# A nanobody against a helical surface of a ThuA-like protein

A tryptophan on a helix marks this site, alongside a run of aliphatic side chains and a lysine. The target is a ThuA-like domain-containing protein from Acidobacteriota, and the binder is a 119-residue nanobody.

Target sequence: MHSATDTFYEWPDYGQMIGAYFDGHPWHQDVRIRVEDKNHPATNRLPDSLTISDEIYQFRDWSRDRVHVLLSLDPASVDLTKDGVHRTDKDFANAWTRTYGSGRIFYTALGHDAAVWRDTRFQQHLLGGIKWAMGVQ

Starting nanobody: QVQLQESGGGLVQAGGSLRLSCAASGSVSLIDIEGWYRQAPGKLRELVAAITDDGRTRYADSVKGRFTISRDNAKNTVYLQMNSLKAEDTAVYYCNALQITFTGLFDYWGQGTQVTVSS

All structures and binding outcomes here are computed, not measured. Numbering runs sequentially along each chain, without an antibody scheme.

At the start, the binder's CDR1 lies against target Leu127, Lys131 and Met134. CDR2 meets Lys131 and the target's C-terminal tail, while CDR3 covers the helical surface from Trp117 to Ile130.

## CDR3 on the helices, CDR2 by the tail

The first variant is p.Ile100Met + p.Thr101Trp. Binder Ile100 rests on target Gln123, Leu126 and Leu127, while Thr101 grazes Trp117. The model predicts greatly impaired binding. No reliable pose emerges; the larger side chains may not fit against the helices, though neither can be blamed alone.

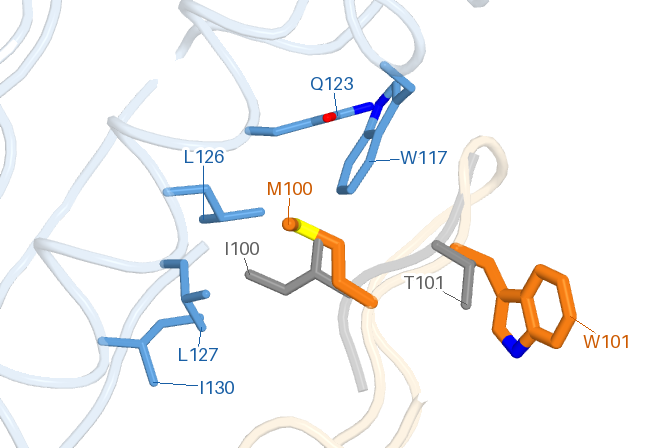
The site of p.Ile100Met + p.Thr101Trp, with old side chains gray, new ones orange, and target Trp117, Gln123, Leu126, Leu127 and Ile130 blue. These views use one predicted model apiece and draw its polar contacts as dashes; some don't hold up in repeat predictions, and the text doesn't count them.

In p.Leu30Ile + p.Arg56Glu, binder Leu30 in CDR1 has no persistent partner, and Arg56 in CDR2 leans on target Gln137. The computed call is improved binding over the start, and both replacements are kept. Ile30 stays off the target and Glu56 only brushes Val136 and Gln137, but binder Asp54 gains a salt bridge to target Lys131. Reversing a positive charge near that lysine plausibly helps.

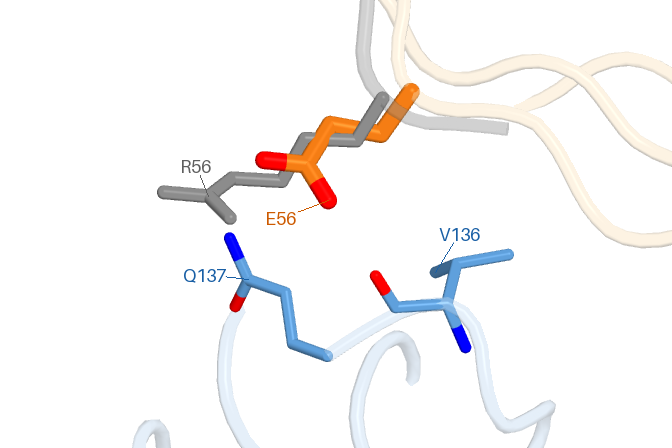
Binder p.Arg56Glu beside target Val136 and Gln137.

Next, p.Glu56Asp + p.Asp107His shortens that lightly engaged glutamate and changes a CDR3 residue with no lasting contact. With these in place, the binder is predicted to roughly match the best design so far, which is retained. Asp56 skims the same tail residues, and binder Leu105 trades target Ile130 for Leu126. Either acid seems acceptable at position 56.

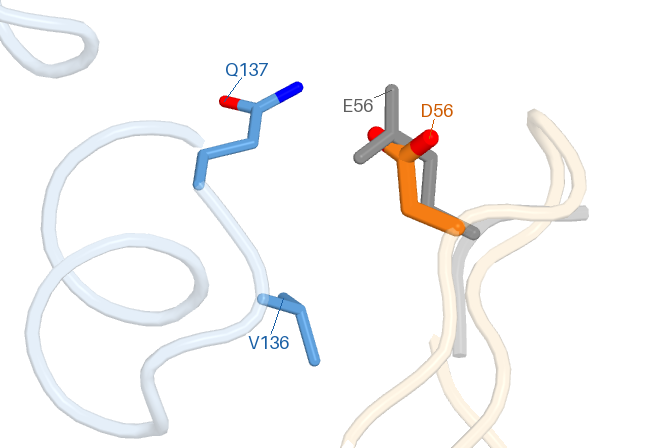
Binder p.Glu56Asp beside target Val136 and Gln137.

## The nonpolar surface around target Leu127

With p.Ile33Met + p.Thr52Ile, the changes fall on binder Ile33, which here contacts target Leu127, Ile130 and Met134, and Thr52, which sits against Lys131 and Val136. This variant is expected to bind far less tightly than the best design so far. It cannot be placed with confidence, perhaps because this surface needs compact side chains at one or both positions.

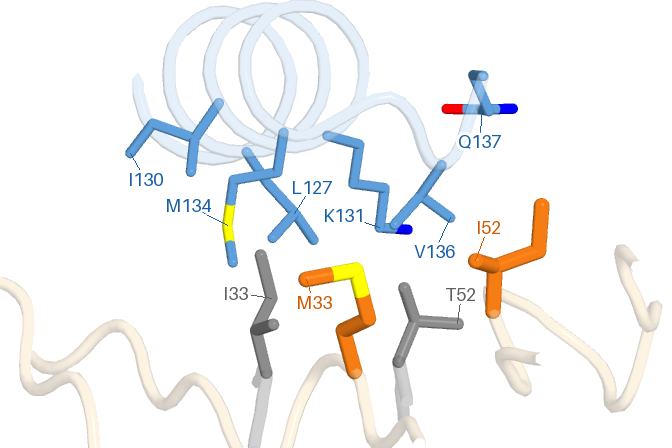
Binder p.Ile33Met + p.Thr52Ile among target Leu127, Ile130, Lys131, Met134 and Val136.

The pair p.Thr52Tyr + p.Ile100Thr revisits the binder threonine beside target Lys131 and Val136, and the isoleucine on Gln123, Leu126 and Leu127. Carrying both, the modelled complex appears much less stable. There is no dependable pose to inspect. Tyrosine could crowd the tail, and threonine offers less nonpolar surface to the leucines.

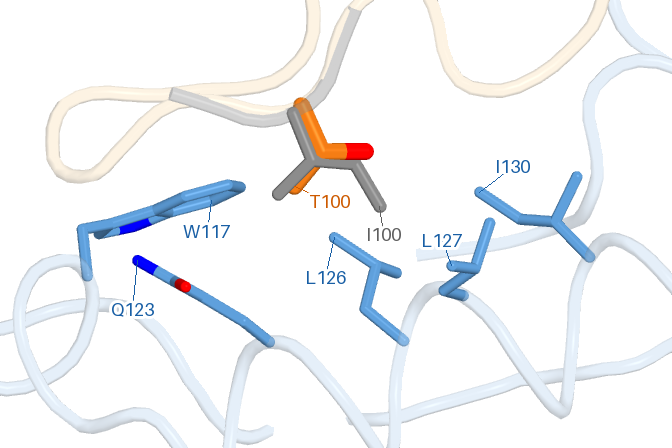
Binder p.Ile100Thr, laid onto the earlier design's pose, near target Gln123, Leu126 and Leu127.

## CDR3 beside target Trp117

In p.Gly104Leu + p.Asp107Glu, binder Gly104 just reaches target Trp117, and Asp107 has no regular partner. The model returns severely impaired binding. The pose is uncertain, but since position 107 has tolerated histidine, suspicion falls on losing glycine, whose small size and backbone freedom may shape the loop.

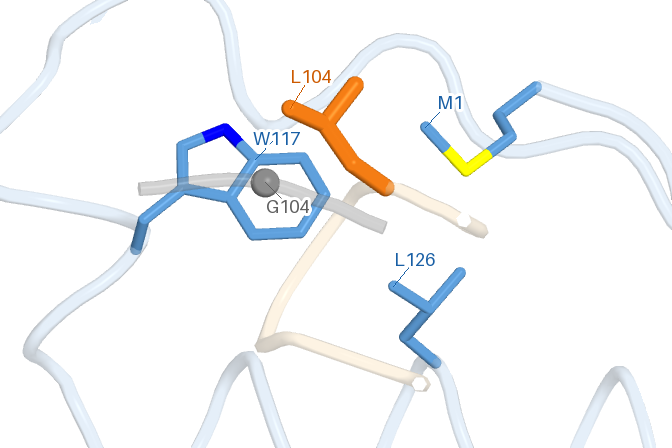
Binder p.Gly104Leu, superposed on the earlier design's pose, with target Met1, Trp117 and Leu126.

Nearby, p.Thr103Ser + p.Leu105Ile alters binder Thr103, in glancing contact with target Trp117, and Leu105, which spans Trp117 and Ile130. Predicted binding is sharply weakened relative to the best design so far. Ser103 makes no sustained contact, while Ile105 keeps Trp117 but takes up target Met1 and Leu126 in place of Ile130. Branching closer to the backbone may redirect the side chain, although the serine could contribute to the loss.

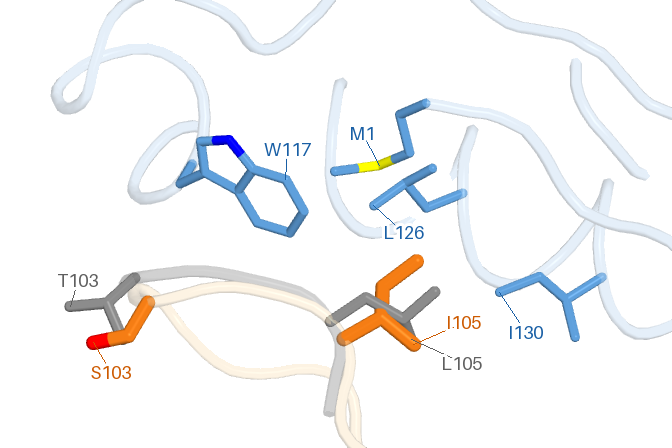
Binder p.Thr103Ser + p.Leu105Ile with target Met1, Trp117, Leu126 and Ile130.

## The target's basic residues

The variant p.Asp54Glu + p.Phe106His lengthens the CDR2 acid paired with target Lys131 and replaces a CDR3 phenylalanine that lacks steady contacts. So modified, the nanobody is predicted to outbind the best design so far, and both replacements carry forward. Glu54 keeps Lys131 and adds a salt bridge to target Arg45, while His106 remains unengaged. The extra methylene's reach is the likely explanation, though it is not tested separately.

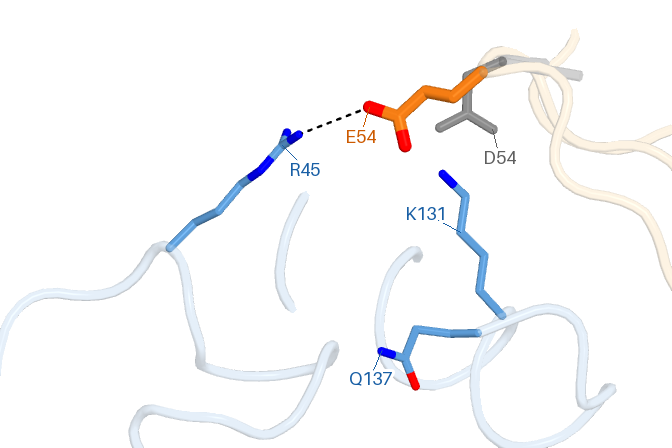
Binder p.Asp54Glu with target Arg45, Lys131 and Gln137.

In p.Asp53Asn + p.Gly104Phe, binder Asp53 starts out salt-bridged to target Lys131, and Gly104 lies at the edge of Trp117. The variant is expected to bind far less tightly. No trustworthy pose results. An amide cannot preserve the ion pair, and a ring in place of glycine may distort CDR3; either could suffice.

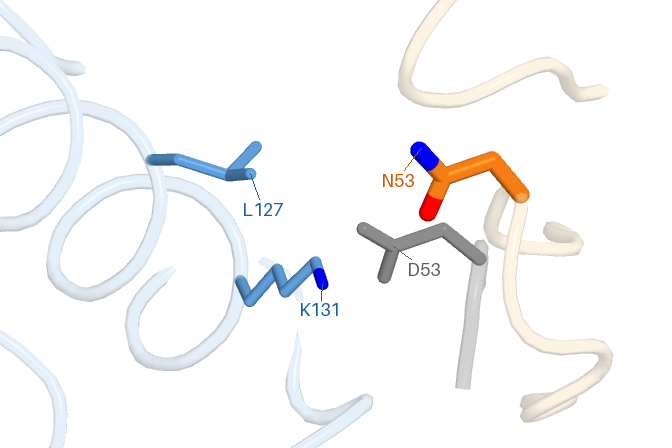
Binder p.Asp53Asn near target Leu127 and Lys131.

Then comes p.Asp32Asn + p.Phe102Ser, where binder Asp32 lies on target Leu127 and Phe102 against Arg118 and Gln123. The computed complex appears more stable, and this becomes the best design so far. Asn32 retains Leu127, and Ser102 retains only Arg118. The contacts do not explain the gain, though a neutral amide may be easier than a carboxylate to shelter beside leucine.

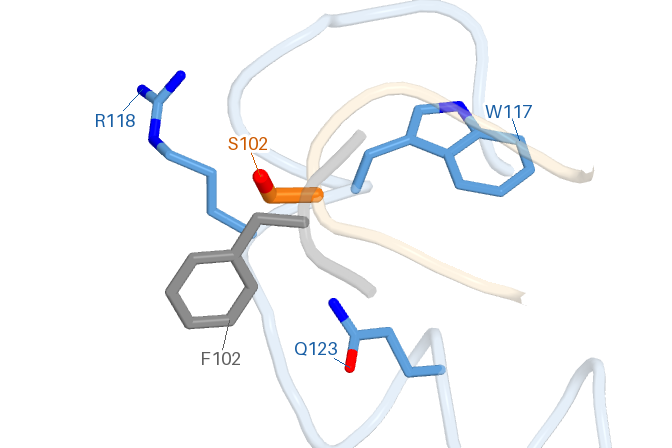
Binder p.Phe102Ser with target Trp117, Arg118 and Gln123.

## The target's leucine pair and tail backbone

The variant p.Ile100Leu + p.Thr101Leu returns to binder Ile100, on target Gln123, Leu126 and Leu127, and Thr101, now grazing Trp117 and Gln123. The model predicts impaired binding. Leu100 contacts Trp117 and Gln123 but leaves the target leucines, Leu101 stays marginal, and binder Glu54 gains a hydrogen bond to target Gln137. Isoleucine's shape seems to matter beyond its hydrophobicity.

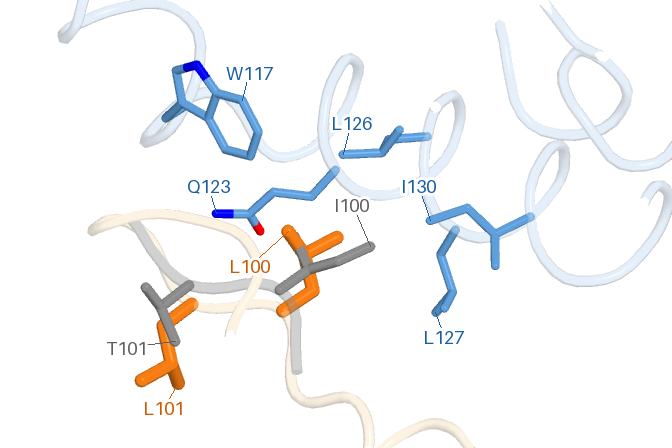
Binder p.Ile100Leu + p.Thr101Leu against target Trp117, Gln123, Leu126 and Leu127.

In p.Arg58Tyr + p.Ile100Leu, the same isoleucine changes along with binder Arg58, which hydrogen-bonds to the backbone of target Met134 and lies along Gly135 and Val136. The computed call is greatly weakened binding. Leu100 shifts as before, and Tyr58 keeps the packing but loses the hydrogen bond. The steeper fall than in the previous variant suggests that this bond matters.

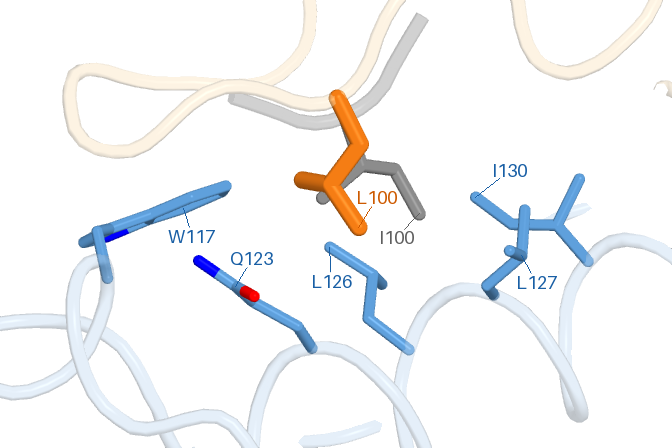
Binder p.Ile100Leu with target Trp117, Gln123, Leu126 and Leu127.

## Around target Ile130 and Lys131

The pair p.Asp53Val + p.Leu105Phe replaces a binder acid bridged to target Lys131 and the leucine on Trp117 and Ile130. With these in place, the binder is predicted to underperform the best design so far. Phe105 keeps the leucine's partners and binder Leu98 settles against target Met134, but Val53 disengages and Glu54 loses target Arg45. The missing ion pairs are the more evident cost.

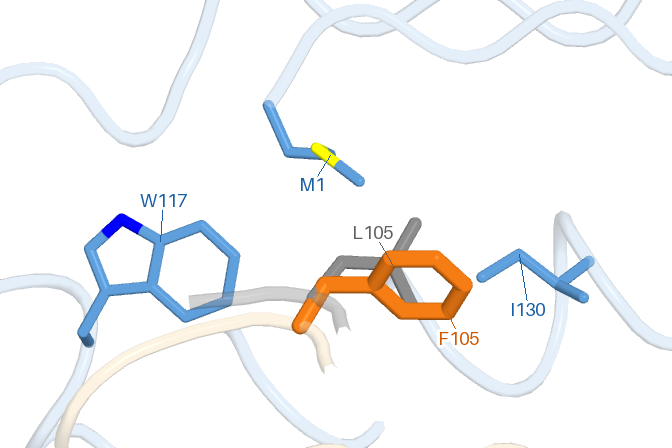
Binder p.Leu105Phe with target Met1, Trp117 and Ile130.

In p.Ile33Glu + p.Glu54Gly, binder Ile33 begins against target Leu127, Lys131 and Met134, and Glu54 pairs with Arg45 and Lys131. This variant is expected to bind much less tightly. Its placement is unresolved, but putting a charge on a largely nonpolar patch while removing a bridging acid is plausibly costly on both sides.

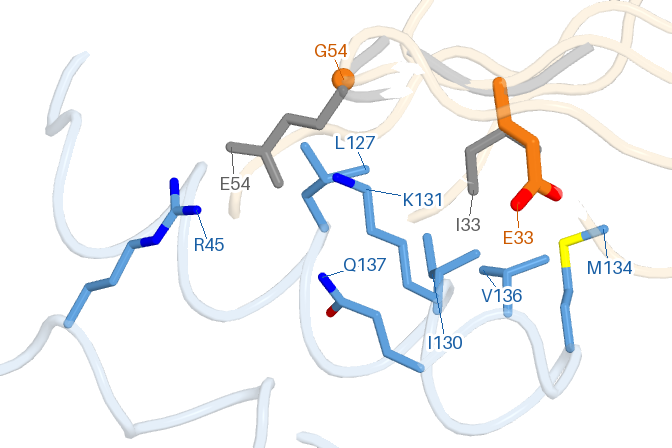
Binder p.Ile33Glu + p.Glu54Gly, laid onto the earlier design's pose, near target Arg45, Leu127, Lys131 and Met134.

The variant p.Leu98Phe + p.Gly104Leu enlarges binder Leu98, which skims target Ile130 and Met134, and Gly104 beside Trp117. The modelled complex appears far less stable than that of the best design so far. Phe98 finds no steady partner, Leu104 only brushes Trp117, and binder Leu105 loses Ile130. Added bulk may displace CDR3, consistent with the other variants that replace Gly104.

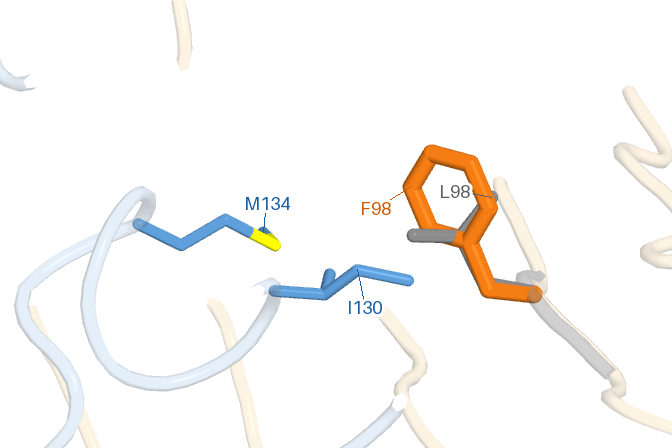
Binder p.Leu98Phe near target Ile130 and Met134.

## The whole interface

The best design overall carries p.Leu30Ile + p.Asp32Asn + p.Asp54Glu + p.Arg56Glu + p.Phe102Ser + p.Phe106His. It is predicted to bind far better than the start, with a confidently modelled interface in which binder Glu56 now forms a salt bridge with target Lys131 and a hydrogen bond to Gln137.

Final nanobody: QVQLQESGGGLVQAGGSLRLSCAASGSVSIINIEGWYRQAPGKLRELVAAITDEGETRYADSVKGRFTISRDNAKNTVYLQMNSLKAEDTAVYYCNALQITSTGLHDYWGQGTQVTVSS

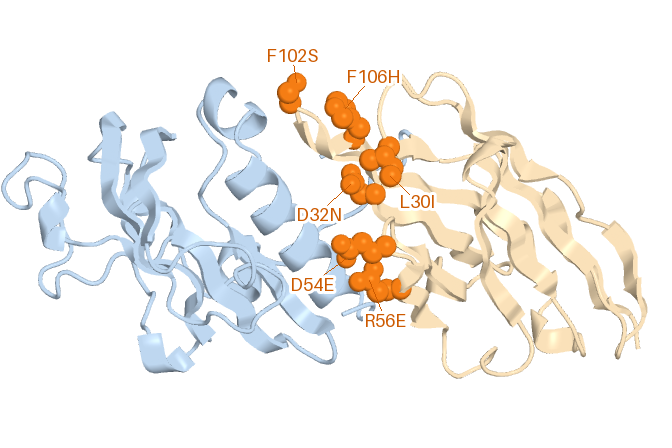
The final complex, with the target pale blue, the binder pale orange and side chains that differ from the start as orange spheres.

The predictions favor aliphatic side chains of particular shapes on the target helices: binder Ile33 against Leu127 and Met134, Ile100 against Leu126 and Leu127, and Leu105 across Trp117 and Ile130. In CDR2 they favor acids at 53, 54 and 56 around target Lys131, with glutamate at 54 to reach Arg45. They also favor keeping the compact Thr52, and Arg58 for its bond to the target backbone. Neutral polar residues suit binder positions 32 and 102.

Because replacements come in pairs, these individual preferences remain inferences. The predictions argue against bulk at binder positions 52, 98 and 104, charge at 33, loss of the acid at 53, and even exchanging leucine and isoleucine at 100 or 105.